The target is a bacterial PilZ domain-containing protein.

Target sequence: MGNGEQDSRQLERRRAARFPCRLDLEMEWGSAVLRGRIRDLSANGAFIELPDPLWIGAGFTARLELGGPVQIDCFVRRVEPGRGMGVSVNVARPENRERFQELVERLSQVVPPGAK

Starting minibinder sequence: QEIEFKSKDIKDQLRFYKEMYRSLLEYIEKGIKEPEEDDEEGYVSYTKEQAYEKLERIKRRILELARLA

The two are predicted to dock like this:
Amino acid sequence: MGNGEQDSRQLERRRAARFPCRLDLEMEWGSAVLRGRIRDLSANGAFIELPDPLWIGAGFTARLELGGPVQIDCFVRRVEPGRGMGVSVNVARPENRERFQELVERLSQVVPPGAK
Amino acid sequence: QEIEFKSKDIKDQLRFYKEMYRSLLEYIEKGIKEPEEDDEEGYVSYTKEQAYEKLERIKRRILELARLA
Repeated sequence: MGNGEQDSRQLERRRAARFPCRLDLEMEWGSAVLRGRIRDLSANGAFIELPDPLWIGAGFTARLELGGPVQIDCFVRRVEPGRGMGVSVNVARPENRERFQELVERLSQVVPPGAK
Repeated sequence: QEIEFKSKDIKDQLRFYKEMYRSLLEYIEKGIKEPEEDDEEGYVSYTKEQAYEKLERIKRRILELARLA
């Protein structure tokens, strides 16, 4: 059953599927360190909860602990003031990309049978 | 949510806030799109008023740190 792969190709230019999760992350913006929590995650994006989000156009790096640190590059795409920010995610290094892809795949498999 | 710094040096923190100020000002000057039809459930950015309020708070922090440096 290759049901998810065909759907993602048809939606390629729209939006990747987002999966609920609860992942604390540490963000580095210049010399500053910010902390937040990922509320949902996709292959190319995330929503990060924090009380004082950045603004559209801000770029930063973040670290996820996935059996070792995984660095991701983020760019703010939308802001919900007082709640958080939606970011695009790019994973430049191949070894980190594999770990990130495994995380997203694992999250996509958490939906219980019949939960639809 | 609080900002932590890698360095406790006041001059480094001041440099960060100055960079923060410039970044936010650049965003404001490029033209903030009002939150409208682009988001299914909420705002896609700060309003102009919210952005200027944030800019003023950053300016106050810069002045405070400059006095201590």

All structures and changes in binding described here are computed predictions, not measurements.

Round 1 makes the binder replacements I3L+E4F+Y46L, all in loops. I3 rests against target L34, and E4 pairs its backbone with target V33 while forming a salt bridge to R35. Y46 hydrogen-bonds to the backbone of target P53 and L54 and lies against P53, W55, V79 and P81. The variant is predicted to bind far worse, so the starting design remains the template, the best design so far. No reliable complex emerges. Leucine cannot reproduce the tyrosine's side-chain hydrogen bonds, which may contribute.

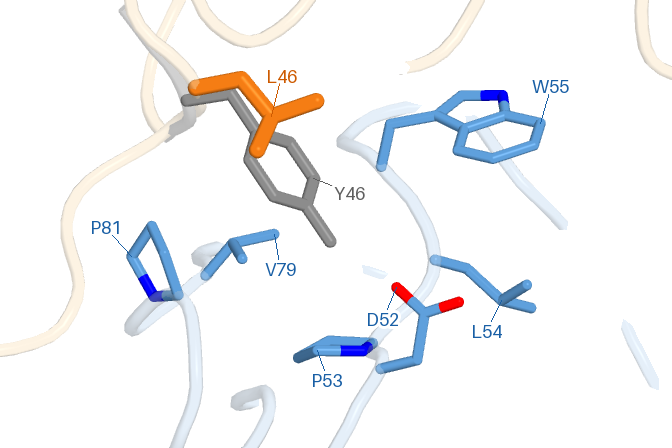
Y46L, laid onto the template's pose near target P53, L54, W55, V79 and P81, with the old side chain gray, the new one orange and target residues blue. Dashes in these pictures mark polar contacts in a single prediction; only those that persist from model to model count as bonds in the text.

Round 2 tests I3M+K6R. I3 touches target L34, while loop residue K6 lies along target E28, S31 and V33, with a salt bridge to E28 and a backbone hydrogen bond to S31. The pair comes out far behind in the prediction. Its placement is uncertain, leaving no contacts to explain the cost of such conservative changes.

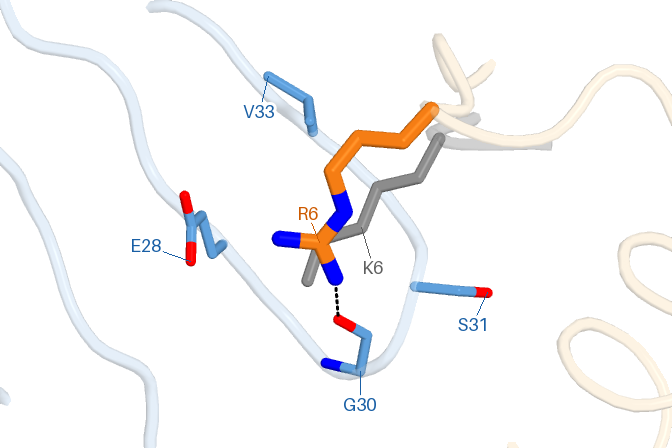
K6R beside target E28, G30, S31 and V33.

Round 3 introduces F16N+E19I in the first helix. F16 sits against target W29 and A32, and E19 has no lasting contact. Binding is predicted to strengthen, and both replacements enter the template. N16 hydrogen-bonds to the backbone of target W29 and S31, while I19 only grazes W29. Elsewhere, binder K54 gains a hydrogen bond to the target P53 backbone and binder I58 meets target W55. A small amide may suit the exposed backbone of this target turn better than a phenyl ring, though neither replacement is tested alone.

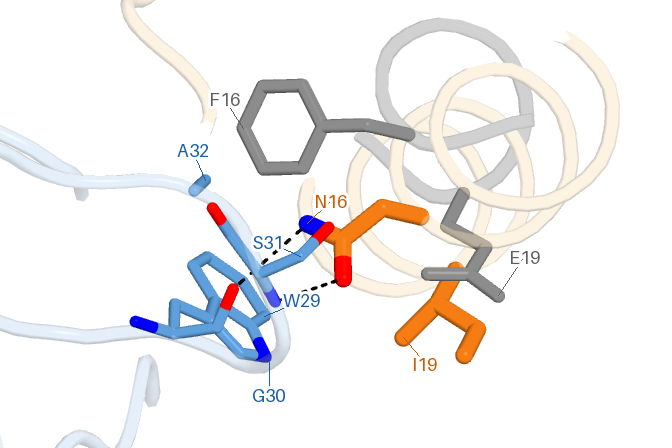
F16N+E19I near target W29, G30, S31 and A32.

Round 4 combines S23Q+L24Y+S45Y. In the first helix, S23 contacts target W29 and W55 and hydrogen-bonds to the latter, which L24 also touches. Loop residue S45 pairs its backbone with target V79. This variant is predicted to bind much worse and has no dependable binding mode. Each new side chain is larger, so crowding around target W55 is plausible.

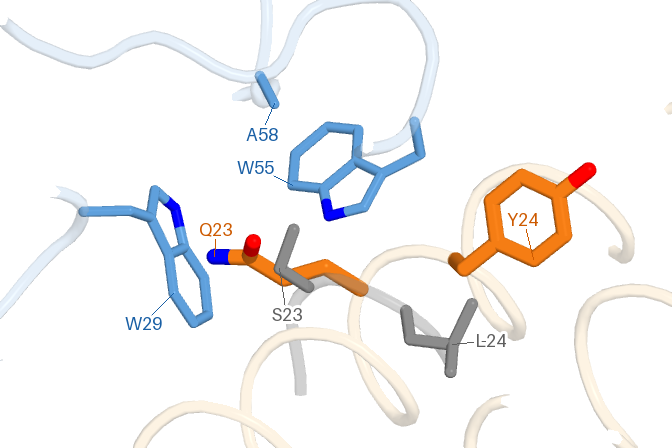
S23Q+L24Y with target W29, W55 and A58.

Round 5 applies D12E+S45T+Y46F. D12, in the first helix, hydrogen-bonds to target S31. S45 pairs with target V79, and Y46 bonds to the backbone of target P53 and L54 while lying against W55, V79 and P81. The result falls behind the template in the prediction. T45 keeps the backbone pairing, but E12 merely brushes target S31, which gains a hydrogen bond from binder N16. F46 fills the same site without the tyrosine's hydrogen bonds. The missing hydroxyl is a likely cost, although the lost D12 bond could also matter.

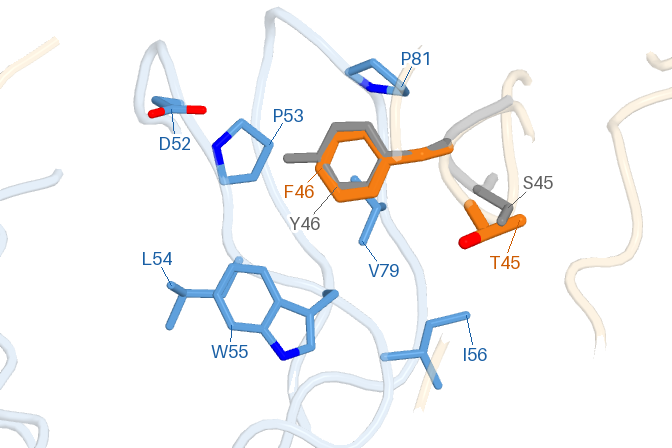
Y46F+S45T among target P53, L54, W55, I56, V79 and P81.

Round 6 pairs K6R+M20R. K6 contacts target E28, S31 and V33, and M20, in the first helix, spans target W29 and W55. The combination is predicted to weaken binding. R6 forms salt bridges with target E26 and E28 but approaches the like-charged R63. R20 touches target W29 and no longer W55. Binder I58 also loses W55, and binder N16 loses its bond to the target S31 backbone. The added salt bridge apparently cannot offset the nearby positive charge and the poorer cover of the tryptophan.

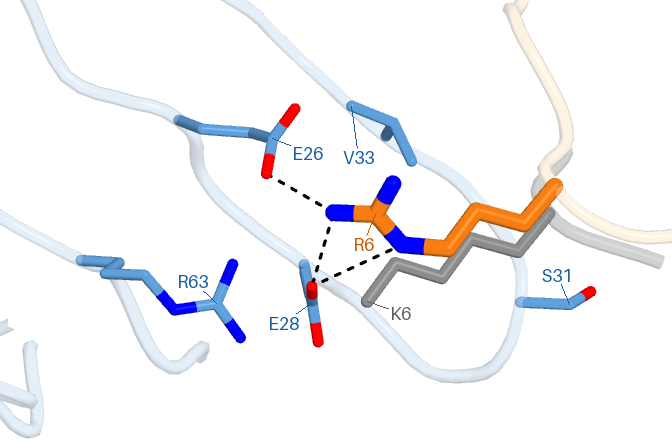
K6R with target E26, E28, S31, V33 and R63.

Round 7 tries N16P+L24Y+Y46F. N16 bonds to the backbone of target W29 and S31, L24 touches target W55, and Y46 bonds to the backbone of target P53 and L54. The prediction puts the variant far behind, without a trustworthy complex. Side-chain hydrogen bonding is removed at both 16 and 46, and proline may also distort the helix.

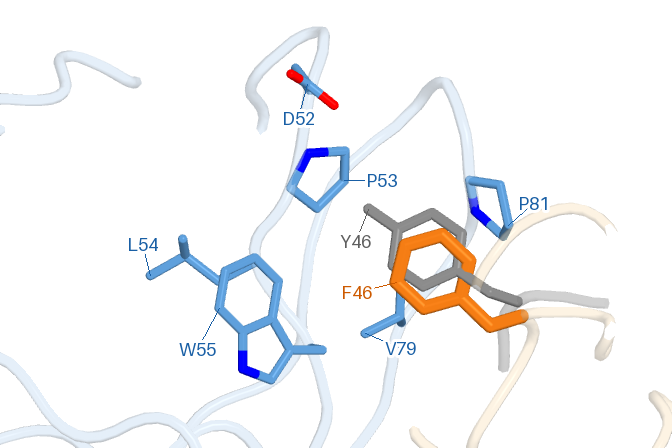
Y46F, laid onto the template's pose near target P53, L54, W55, V79 and P81.

Round 8 makes F5W+Y27K+E40D. Loop residue F5 lies on target S31 and A32, Y27 in the first helix covers target W55 and I56, and loop residue E40 makes no persistent contact. Predicted binding drops sharply, and the binder's position is unresolved. Tryptophan may be too large at 5, or a charge may suit the nonpolar patch at 27 poorly.

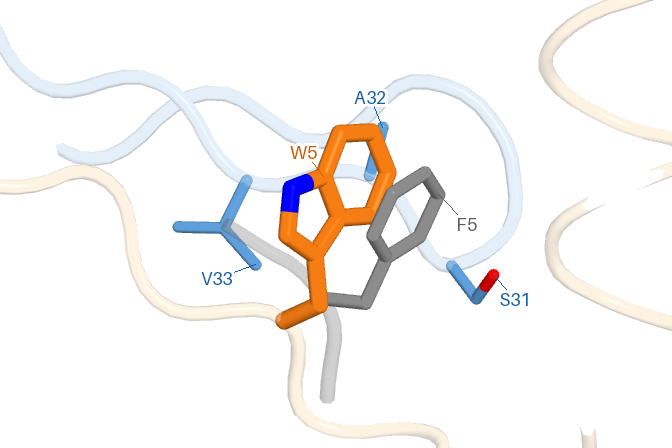
F5W, laid onto the template's pose beside target S31, A32 and V33.

Round 9 tests E4A+L24S+E40Q. E4 pairs with target V33 and forms a salt bridge to R35, L24 rests on target W55, and E40 has no stable partner. The design is predicted to bind far worse. With no credible complex to inspect, one possibility is that serine gives target W55 too little nonpolar surface.

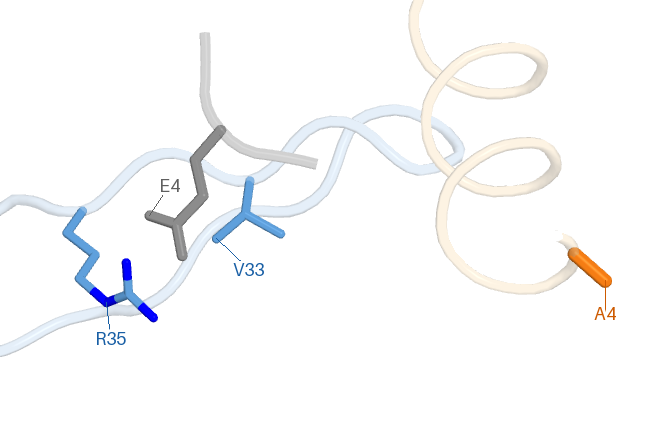
E4A, laid onto the template's pose beside target V33 and R35.

Round 10 introduces F5H+E41D. F5 contacts target S31 and A32, whereas loop residue E41 has no consistent contact. These changes are predicted to weaken binding greatly and leave the docking uncertain. Since only F5 steadily touches the target, its exchange for a more polar ring is the likelier cause, though an effect on the loop at 41 remains possible.

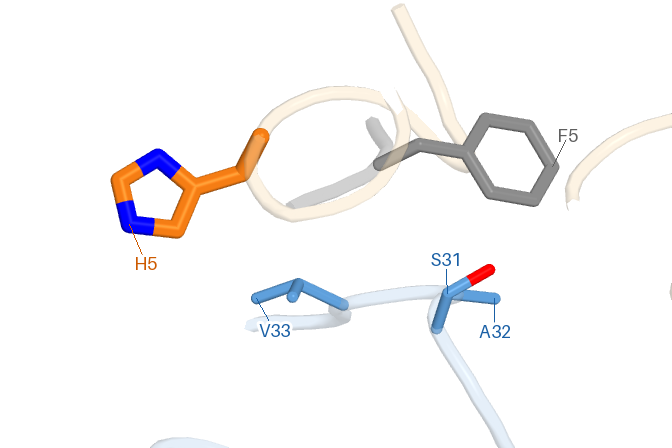
F5H, laid onto the template's pose near target S31, A32 and V33.

Round 11 combines E4R+Y27S+S45N. E4 pairs with target V33 and forms a salt bridge to R35, Y27 covers target W55 and I56, and S45 pairs with target V79. The variant comes out ahead in the prediction and becomes the template. S27 still touches target W55 and adds a hydrogen bond to the I56 backbone. N45 retains its pairing and contacts target I56, as binder Y43 now does, and binder Q1 meets target P51. R4 keeps its backbone bond but places a positive charge near target R35, so the salt bridge appears dispensable. A closer fit around target I56 may account for the gain, but no single replacement can be credited.

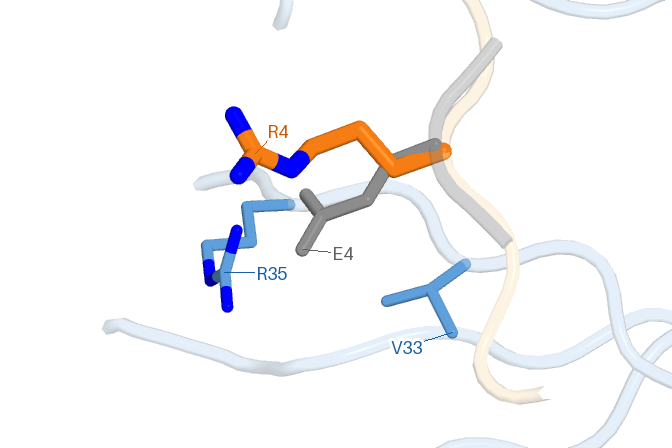
E4R beside target V33 and R35.

Round 12 applies L24K+Y46H. L24 touches target W55, and Y46 bonds to the backbone of target P53 and L54 while contacting W55, V79 and P81. Binding is predicted to be much weaker. K24 still reaches target W55, but H46 retains only P81. Binder Y43 shifts from target I56 to V79 and E80, and binder V44 loses its contact and backbone bond with V79. Histidine is probably too short to hold this loop as tyrosine does, and the charge at 24 may add to the cost.

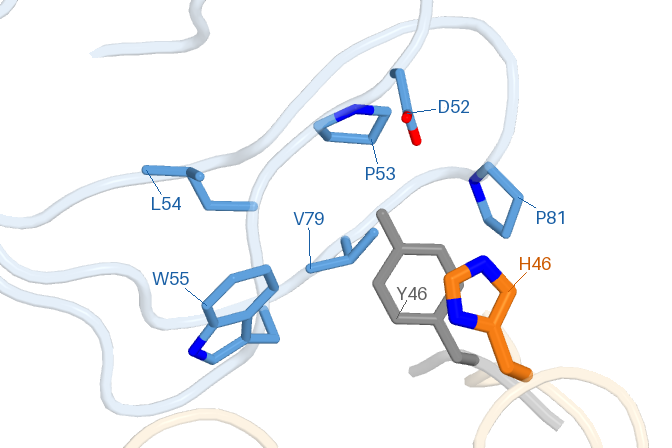
Y46H among target P53, L54, W55, V79 and P81.

Round 13 tries K6S+Y43F+Y46M. K6 supplies the salt bridge to target E28, loop residue Y43 leans on target I56, and Y46 bonds to the backbone of target P53 and L54. The design finishes far behind in the prediction, with no well-defined complex. Serine cannot form the salt bridge and methionine lacks the tyrosine's ring and hydroxyl, so either could be responsible.

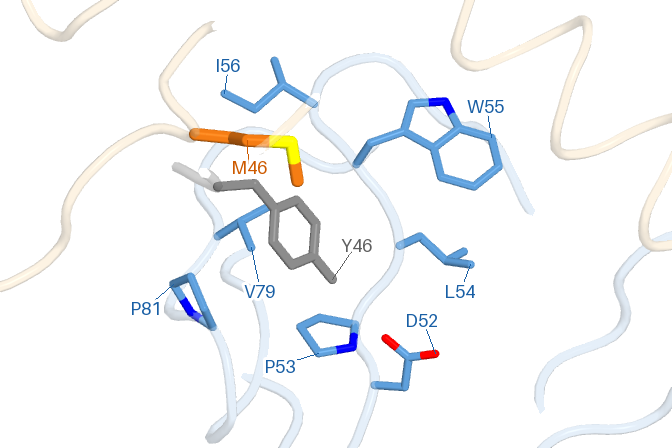
Y46M near target P53, L54, W55, I56, V79 and P81.

Round 14 makes M20E+L24W. M20 lies against target W29 and W55, and L24 against W55, one helical turn away. The pair is predicted to bind far worse and cannot be placed reliably. A carboxylate between the target's tryptophans would be costly to bury, and the bulky ring at 24 may not fit.

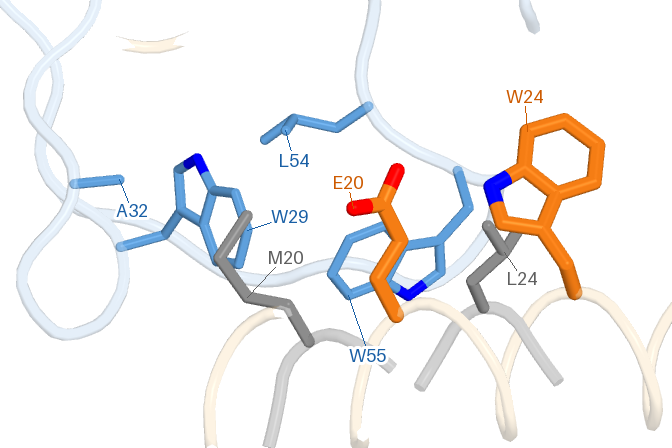
M20E+L24W with target W29, A32, L54 and W55.

Round 15 tests F5L+K6R+S27Y, which restores the original residue at 27. F5 touches target S31 and A32, K6 forms a salt bridge with target E28, and S27 contacts target W55 and bonds to the I56 backbone. A large loss of binding is predicted, and the arrangement is uncertain. Tyrosine at 27 gave a defined complex in earlier templates, so the changes at 5 and 6 may matter more.

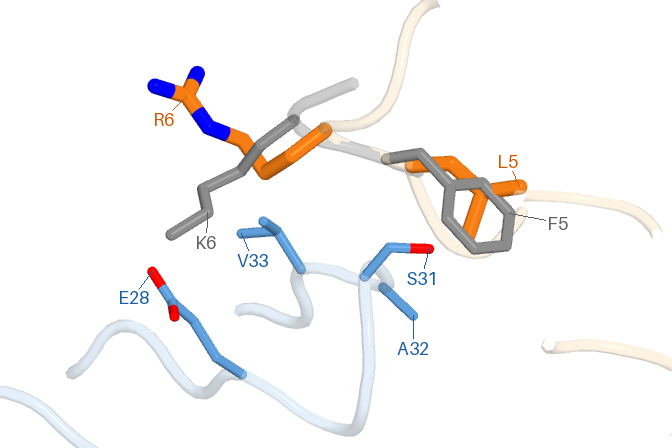
K6R+F5L beside target E28, S31, A32 and V33.

Round 16 introduces N16Y+L24I+E41P. N16 bonds to the backbone of target W29 and S31, L24 touches target W55, and E41 has no lasting contact. The variant comes out well behind in the prediction, by a large margin. Y16 lies against target W29 and G30 without the asparagine's hydrogen bonds, I24 keeps target W55, and P41 remains without a partner. Binder S23 loses target W29 and its bond to W55, and binder S27 loses its bond to target I56. The large ring at 16 or the branched residue at 24 may shift the helix.

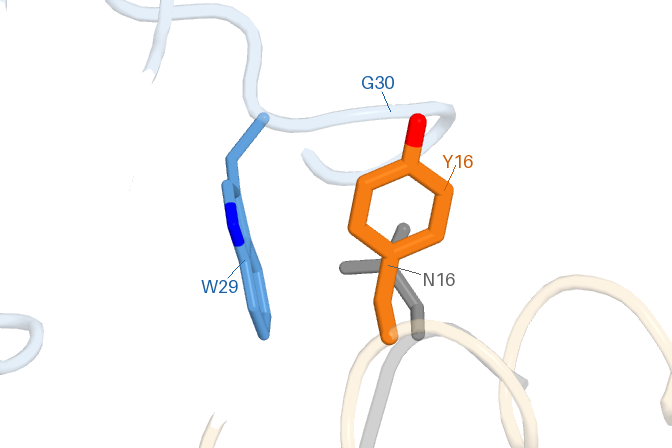
N16Y near target W29 and G30, with the old binder laid onto the new pose.

Round 17 pairs S27W+N45M. S27 touches target W55 and bonds to the I56 backbone, while N45 contacts target I56 and pairs with V79. The replacements are predicted to weaken binding severely, and no convincing complex forms. Both enlarge side chains beside target I56, which may overfill that region.

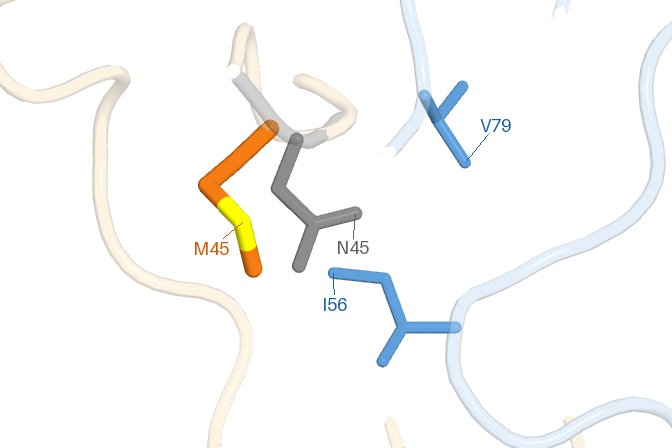
N45M beside target I56 and V79.

Round 18 applies R4A+N16L+Y46P. R4 pairs its backbone with target V33, N16 bonds to the backbone of target W29 and S31, and Y46 to that of target P53 and L54. This design is predicted to bind much worse, with its position unresolved. Neither leucine nor proline can supply those side-chain hydrogen bonds, and proline may also bend the loop.

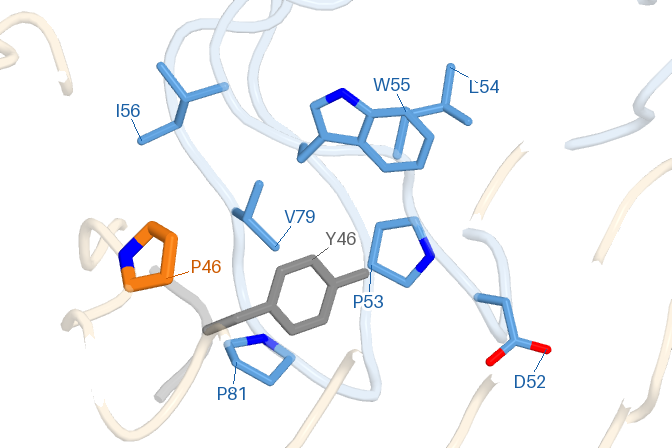
Y46P near target P53, L54, W55, I56, V79 and P81.

The best design is the template from round 11, carrying E4R+F16N+E19I+Y27S+S45N. It has a confidently modelled interface and is predicted to bind far better than the starting design.

Final sequence: QEIRFKSKDIKDQLRNYKIMYRSLLESIEKGIKEPEEDDEEGYVNYTKEQAYEKLERIKRRILELARLA

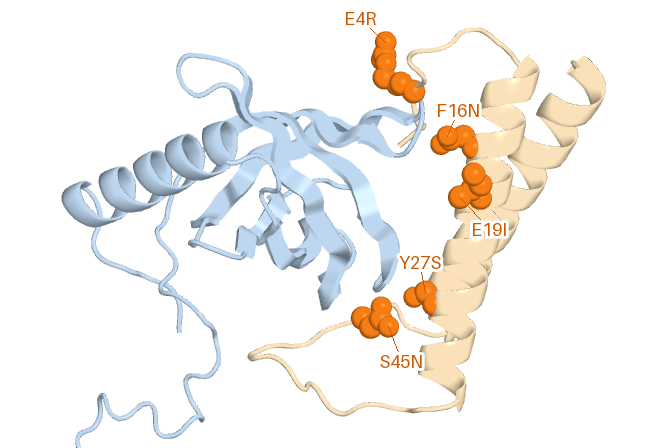
The final complex, with the target pale blue, the binder pale orange and side chains that differ from the start as orange spheres.

The predictions favor a binder that covers target W29 and W55 and hydrogen-bonds to the exposed backbone around them. Because replacements were always combined, preferences at single positions are inferences. In the first helix, they point to nonpolar M20 and L24 against the tryptophans, with short polar residues alongside: D12 and N16 at the target turn around S31, S23 at target W55, and S27 at the target I56 backbone. From the second helix, binder K54 and I58 also cover target W55, and binder K54 and R57 form salt bridges with target D52.

The favored loops pair backbone to backbone, binder 4 and 6 with target V33 and S31, and binder 44 and 45 with target V79. Position 4 accepts glutamate or arginine, and 45 serine or asparagine. The preferred side chains nearby are phenylalanine at 5, lysine at 6 facing target E28, and tyrosine at 46, whose ring fits among target W55, V79 and P81 while its hydroxyl can reach the P53 and L54 backbone. The predictions argue against charge at 20 or 24, added bulk at 23 or 24, and nonpolar or aromatic residues at 16. They also discourage even conservative changes to F5, K6, L24 and Y46, since every variant altering one of them comes out behind.